# Minibinder variants against an Arachis LRR protein

The target was the disease resistance R13L4/SHOC-2-like LRR domain-containing protein from Arachis.

Target sequence, possibly a single domain: MFPSLSKLHIYKCPKLQLPCLPSVKDLTVWECSNEQLKSISNLNGLNQLHLDGCDEVSYFQEGMMNMTSLATLQISDFRRLKELPFDITKLTALSDLSINKCYNLECLPEQGWEDLSSLRHLSIIGCYRLGSLPDGVRHLASLQSLTIGHCPVLEKRCEKGTGEDWHKIAHVPHVEFPRF

Starting binder: MKKKLFVDVEKDENGEVEIDLNGDEDFSEFLEIILDVAEEKLKKYGARVRAIFELDDDGNVKVTILSAEVKN

Structure prediction before any mutation:
């Protein structure tokens, strides 16, 4: 079925279930549900995933842990979640992680960051309630860039030389605090 | 409100296909059929097809082609 299909963008179809689509490499889903998220595991070859506005997702799905090819994960506009509904540290092929506009996000996983040995780029923007970086971030030896914007608590904690979390990111070559 | 799914299928310069699906109704049981139709139409026109799929209460799916681009 549709072997040349590589990119799938799904807008406002919260009940849409995905069949097995082995050729799809890039998936973007707007306003997904738990049911839709479960079906994403049918995309075995997925390289890039963007989840936007998926506030109905409330539980970690074991199928997500089998996305061994996933290199890029963008999580955007999770307005109600206080913690991510799945363990992003199990996505060990990840090179790029973006967490944007997760307004009520209070924490990230505390364990497993050392397993993200390929992570090169981390971006956290608009996460107003995120209170600190997990200690394991200091073990991200491959991390080349870290962007923290519109995260007032986190930005204060990551101030060079004075912030309580600065020691966790001092090894990162490019640390930015953009003002938008 | 009618149950509608907008489908925008396009072939890129490398021959890889991108599909945009847009709608607020559940088309799950018909998605494989919809993707097969989208592939058929893309092969017919060559470059890009924008279509709307409508689902009635009897489970019938109707496709209307909104626009198409032909490969040179």
């Amino acid at each position: 079925m549709f072997p040349s299909l590589s990119k799938l963008h799904i807008y406002k179809c919260p009940k849409l279930q995905l069949p097995c689509l082995p050729s799809v490499k890039d998936l973007t889903v707007w306003e997904c549900s738990n049911e839709q998220l479960k079906s994403i595991s049918n995309l075995n070859g997925l390289n890039q995933l963007h989840l936007d506005g998926c506030d109905e997702v409330s539980y970690f799905q074991e199928g997500m842990m089998n996305m061994t090819s996933l290199a890029t994960l963008q999580i955007s506009d999770f307005r109600r979640l206080k913690e991510l509904p799945f363990d992003i540290t199990k996505l060990t092929a990840l090179s790029d992680l973006s967490i944007n506009k997760c307004y009520n996000l209070e924490c990230l996983p505390e364990q497993g960051w050392e397993d993200l040995s390929s992570l090169r780029h981390l971006s956290i923007i608009g996460c107003y309630r995120l209170g600190s970086l997990p200690d394991g971030v200091r073990h991200l030896a491959s991390l080349q860039s870290l962007t923290i914007g519109h995260c007032p608590v986190l930005e204060k904690r990551c101030e060079k030389g004075t912030g309580e979390d600065w020691h966790k990111i001092a090894h990162v070559p490019h640390v930015e605090f953009p003002r938008f | 409100m009618k149950k509608k799914l907008f489908v925008d299928v396009e072939k890129d310069e490398n021959g890889e296909v991108e599909i945009d699906l847009n709608g607020d109704e559940d088309f799950s049981e018909f998605l494989e059929i919809i993707l097969d139709v989208a592939e058929e139409k893309l092969k017919k026109y060559g470059a890009r097809v924008r279509a709307i799929f409508e689902l009635d209460d009897d489970g019938n799916v109707k496709v209307t082609i909104l626009s198409a681009e032909v490969k040179n």

None of these binders was made or assayed; all structures and outcomes are predictions.

## 1. Leu21Gly and Ala38Gly

Binder Leu21, in strand 2, lay against target Leu8 and shared backbone hydrogen bonds with His9 and Tyr11. Binder Ala38, in helix 1, grazed target Phe2. Predicted engagement of the target by the Leu21Gly/Ala38Gly variant waned sharply, and the starting design remained the running best.

No reliable binding pose emerged. Glycine removes packing surface and makes both strands and helices more flexible, so either mutation could have been responsible.

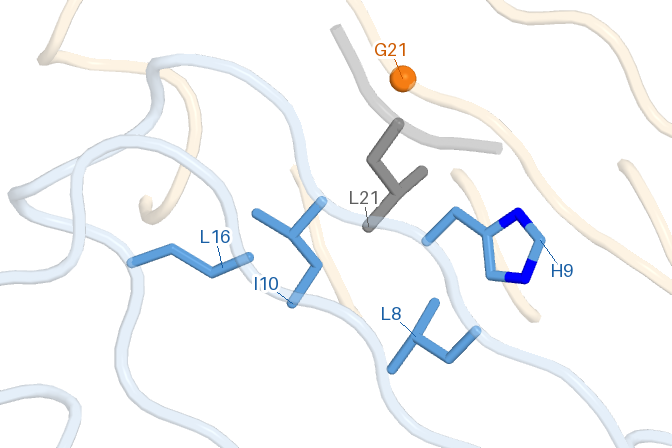
Leu21Gly, with the old side chain in gray, the new residue in orange, and target Leu8, His9, Ile10 and Leu16 in blue. Dashes in these pictures mark polar contacts in a single prediction; a bond that most other predictions lack is treated as absent in the text.

## 2. Glu16Phe

Binder Glu16, in strand 2, touched target Ser6 and hydrogen-bonded to it. When Glu16Phe was put into the binder, predicted affinity roughly held, and the mutation was not kept.

Phenylalanine still rested on Ser6 but lacked the hydrogen bond. That bond may have been worth little, or the ring's packing may have compensated.

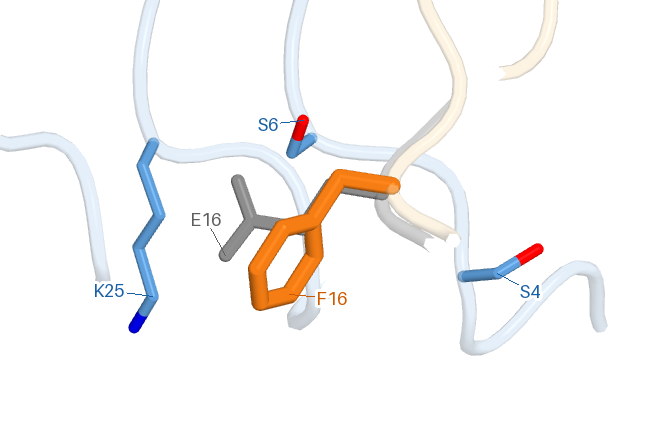
Glu16Phe with target Ser4, Ser6 and Lys25.

## 3. Gly23Val and Asp36Leu

Binder loop residue Gly23 brushed target Tyr11, Lys12 and Cys13, while Asp36 in helix 1 just reached target Met1. As long as Gly23Val and Asp36Leu were included, the binder was expected to underperform the running best by a wide margin.

The complex could not be modelled with confidence. The loop may have needed glycine's backbone freedom, but the two effects were not separated.

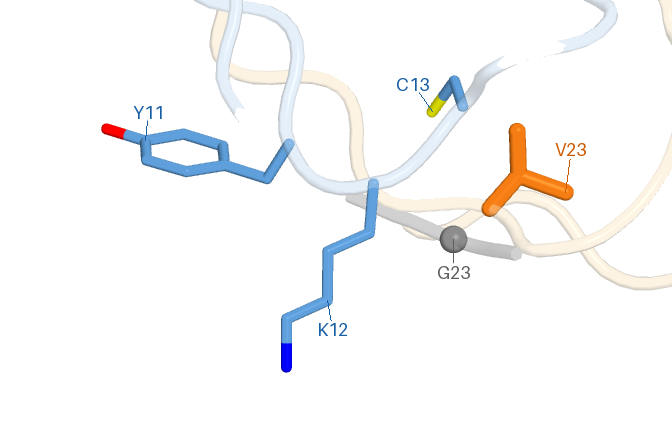
Gly23Val with target Tyr11, Lys12 and Cys13.

## 4. Leu5Phe

Binder Leu5, in strand 1, made marginal contact with target Cys13. The modelled grip of the Leu5Phe variant on the target loosened.

The new ring found no lasting target contact, although binder Phe27 now met target Cys13 and Leu16. The extra bulk may have rearranged the binder's own packing at a net cost.

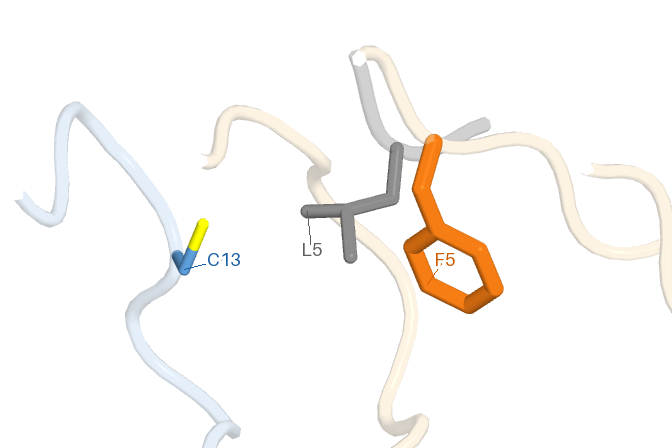
Leu5Phe with target Cys13.

## 5. Ser67Val

Binder Ser67, in strand 4, had no consistent contact with the target. Computed engagement by the Ser67Val variant fell steeply.

No dependable pose was found. Interface contacts did not explain this result; an effect on the binder's fold was one possibility.

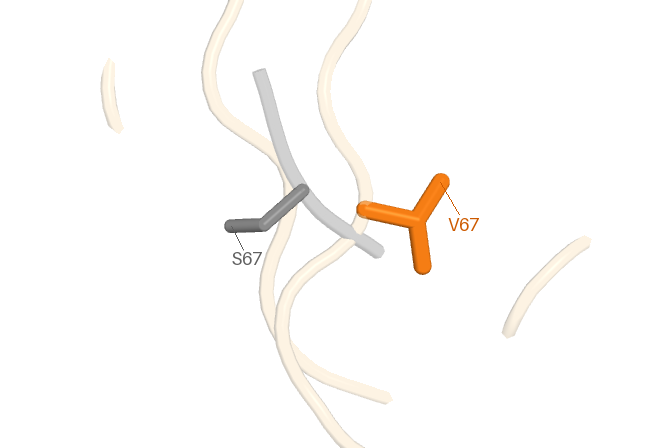
Ser67Val, with no target residue near enough to draw.

## 6. Leu21Thr and Asp26Val

Binder Leu21 joined the strand pairing and contacted target Leu8, while binder loop residue Asp26 leaned on target Lys15. When Leu21Thr and Asp26Val were introduced, predicted affinity dropped greatly.

The binder could not be placed reliably. Threonine offered less hydrophobic surface, and valine removed a negative charge beside a lysine; either might have mattered.

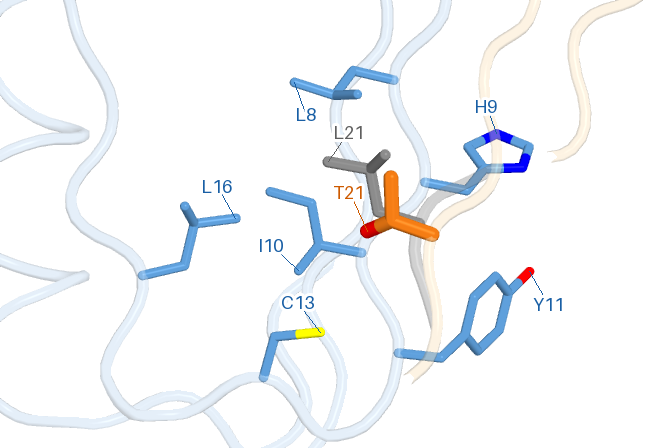
Leu21Thr with target Leu8, His9, Ile10, Tyr11, Cys13 and Leu16.

## 7. Asp20Ile and Asn22Arg

In binder strand 2, Asp20 hydrogen-bonded to target His9 and lay against both His9 and Tyr11. Binder Asn22 also touched Tyr11. With Asp20Ile and Asn22Arg included, the binder was predicted to outbind the running best, and both mutations were carried forward.

Ile20 contacted target His9 without the hydrogen bond, and Arg22 rested on target Tyr11. Isoleucine favors strand geometry more than aspartate does, and arginine can lie along an aromatic ring. Either or both could have produced the gain.

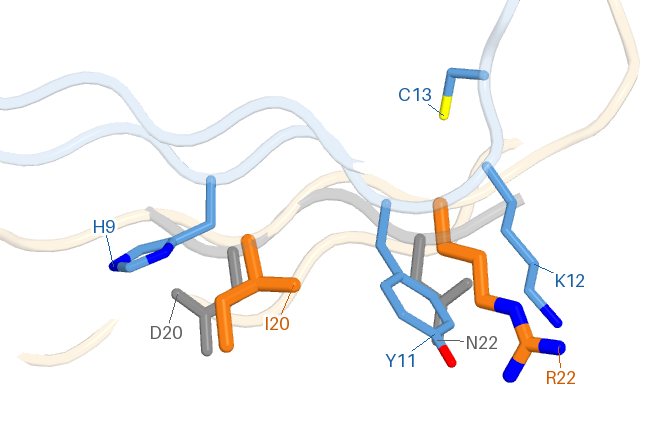
Asp20Ile and Asn22Arg with target His9, Tyr11, Lys12 and Cys13.

## 8. Val17Gln

Binder Val17, in strand 2, nestled against target Ser4 and Leu5 and made backbone hydrogen bonds with Ser4, Ser6 and Lys7. The predicted grip of the Val17Gln variant weakened.

Glutamine touched target Phe2 and Ser4 but lost the Leu5 contact and the backbone bond to Ser4. Elsewhere, binder Asp12 gained a salt bridge to target Lys7, Ile20 reached target Tyr11, and Gly23 formed a backbone bond with target Cys13. These additions apparently did not offset placing a polar group beside hydrophobic residues.

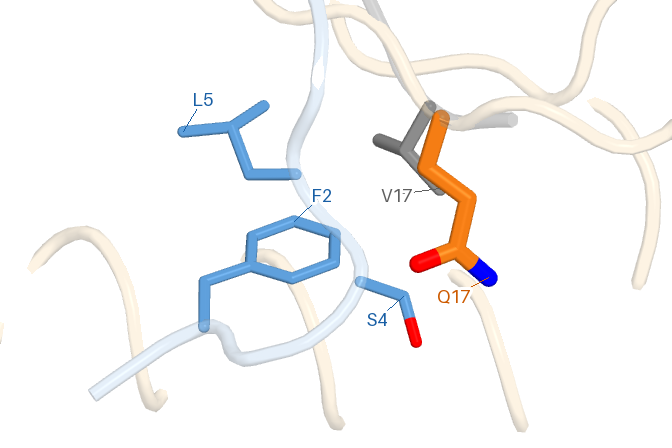
Val17Gln with target Phe2, Ser4 and Leu5.

## 9. Glu32Asp

Binder Glu32, in helix 1, sat against target Pro19. Modelled engagement by the Glu32Asp variant persisted essentially unchanged, and the running best kept glutamate.

The shorter aspartate only skimmed Pro19, suggesting that close packing there contributed little.

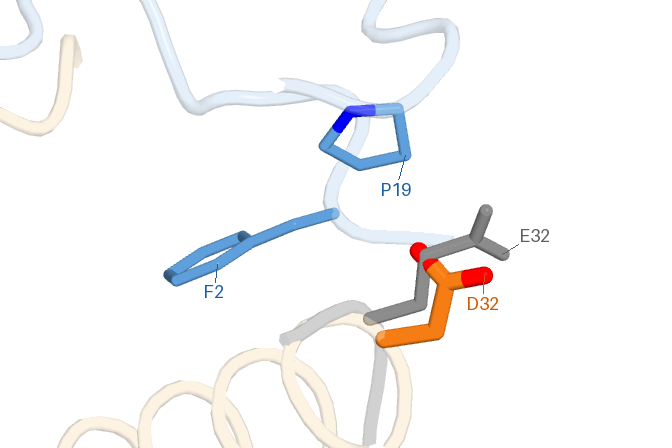
Glu32Asp with target Phe2 and Pro19.

## 10. Ile19Asp and Asp26Glu

Binder Ile19, in strand 2, pressed against target Leu5 and Leu8 and shared backbone bonds with Lys7 and His9. Binder Asp26 contacted target Lys15. When Ile19Asp and Asp26Glu were put in, computed affinity fell sharply.

No trustworthy pose resulted. Burying a charge between two leucines was a likely cost, although it was not tested alone.

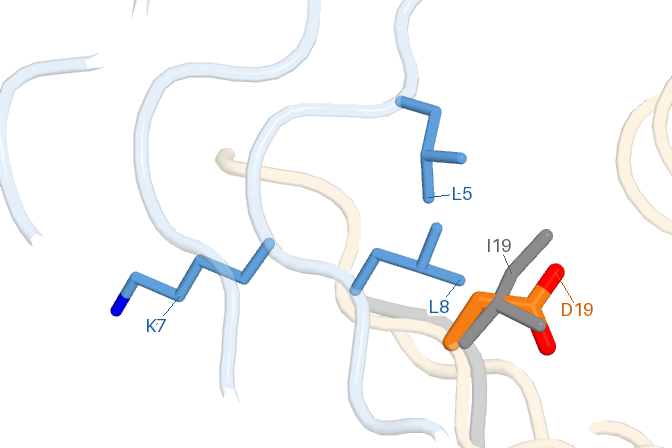
Ile19Asp with target Leu5, Lys7 and Leu8.

## 11. Ile19Gln and Asp26Glu

This variant again replaced binder Ile19, beside target Leu5 and Leu8, and binder Asp26, beside target Lys15. As long as it carried Ile19Gln and Asp26Glu, the binder was expected to trail far behind the running best.

Gln19 kept the backbone bonds and the contact with target Leu5 but lost Leu8, while Glu26 made no stable target contact. Binder Asp12 gained a salt bridge to target Lys7, and Glu32 reached target Phe2. Even a neutral polar residue seemed ill-suited to position 19, though Asp26Glu could have contributed to both this loss and the previous one.

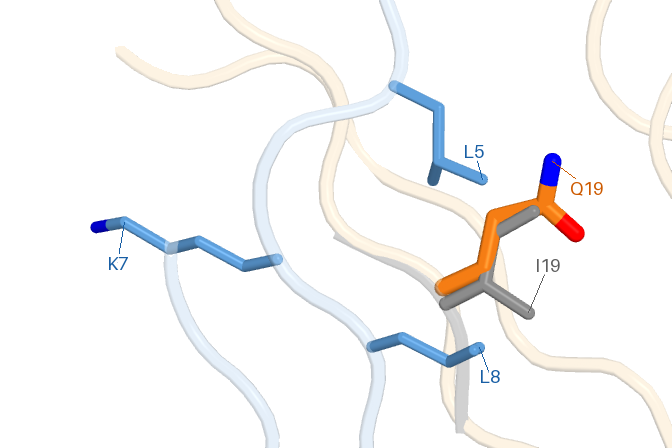
Ile19Gln with target Leu5, Lys7 and Leu8.

## 12. Ile19Val

Binder Ile19, which contacted target Leu5 and Leu8, was shortened by one carbon. The predicted grip of the Ile19Val variant tightened, and it became the running best.

Valine retained both leucine contacts and the backbone bonds to target Lys7 and His9, so the contacts did not explain the gain. A smaller side chain that remained hydrophobic and β-branched may have fitted more comfortably.

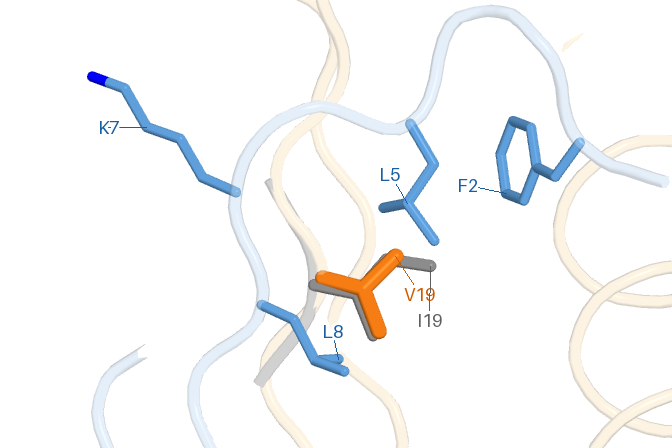
Ile19Val with target Phe2, Leu5, Lys7 and Leu8.

## 13. Leu21Glu

Binder Leu21 still touched target Leu8 and paired with the His9 and Tyr11 backbone. Predicted engagement by the Leu21Glu variant waned severely.

The bound arrangement was too uncertain to interpret. This single mutation suggested that the hydrophobic surface around target Leu8 tolerated a carboxylate poorly.

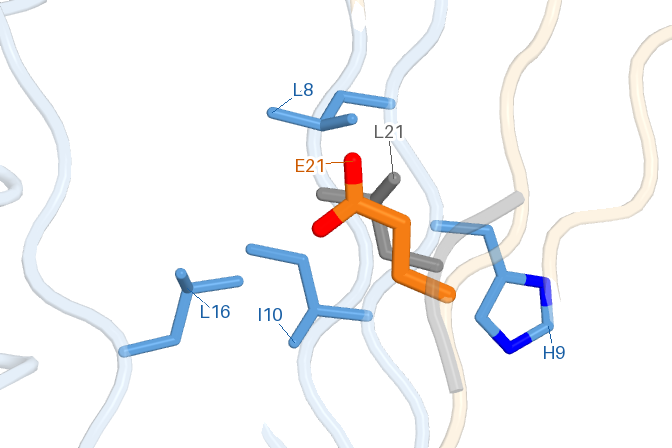
Leu21Glu with target Leu8, His9, Ile10 and Leu16.

## 14. Asp24Ile

Binder loop residue Asp24 lightly touched target Lys12 and Lys15. When Asp24Ile was put into the binder, predicted affinity fell.

Isoleucine made only glancing contact with those lysines and target Pro14. It probably gave up electrostatic attraction without gaining useful packing.

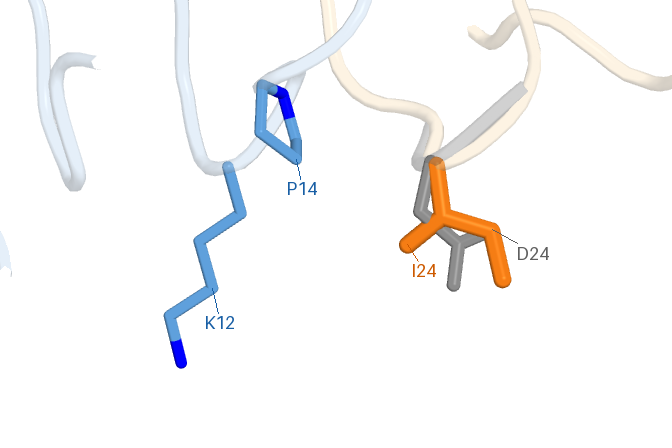
Asp24Ile with target Lys12 and Pro14.

## 15. Leu21Tyr

Binder Leu21, the strand 2 partner of target Leu8, was replaced with an aromatic residue. With Leu21Tyr included, the binder was expected to fall far short of the running best.

Tyrosine preserved the Leu8 contact and the backbone bonds to target His9 and Tyr11, and binder Gly23 gained a backbone bond to Tyr11. However, binder Ser28 lost its packing and hydrogen bond with target Gln17 and touched Leu16 instead. The larger ring may have displaced helix 1, consistent with a site suited to leucine's size as well as its hydrophobicity.

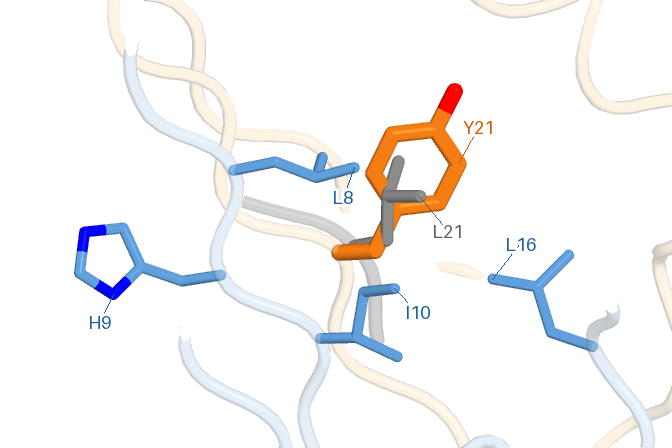
Leu21Tyr with target Leu8, His9, Ile10 and Leu16.

## Final design

The best design combined Ile19Val, Asp20Ile and Asn22Arg. It had a confidently modelled interface and was predicted to bind far better than the starting design.

Final sequence: MKKKLFVDVEKDENGEVEVILRGDEDFSEFLEIILDVAEEKLKKYGARVRAIFELDDDGNVKVTILSAEVKN

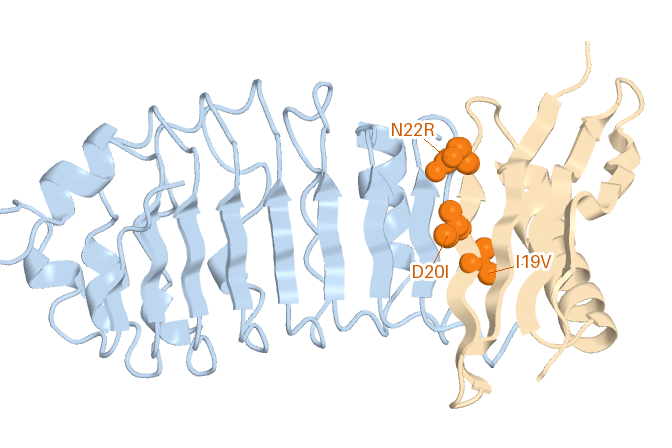
The final complex, with the target in pale blue, the binder in pale orange, and the Ile19Val, Asp20Ile and Asn22Arg side chains as orange spheres.

## What this target wants from a binder

The predictions favored a binder strand paired, through the backbone of positions 17, 19 and 21, with the target's Ser4 to Tyr11 segment. These positions did best with aliphatic side chains: valine at 17 against target Phe2 and Leu5, valine at 19 against Leu5 and Leu8, and leucine at 21 against Leu8. On the strand's other face, binder Ile20 and Arg22 were favored as a pair over target His9 and Tyr11.

Helix 1 extended the interface. Binder Ser28 bonded to the backbone of target Lys15 and Gln17, Leu31 covered target Leu16 and Pro19, and Leu35 met target Leu21, although none of these was varied. Binder position 16 tolerated phenylalanine, and position 32 tolerated aspartate.

The predictions argued against glutamine at binder position 17, glutamate or tyrosine at 21, and isoleucine in place of acidic Asp24. Polar residues at 19, small residues at 21 and changes to Gly23 or Asp26 also looked unfavorable, though only in double mutants. Leu5Phe and Ser67Val showed that positions with little or no target contact could still cost predicted affinity.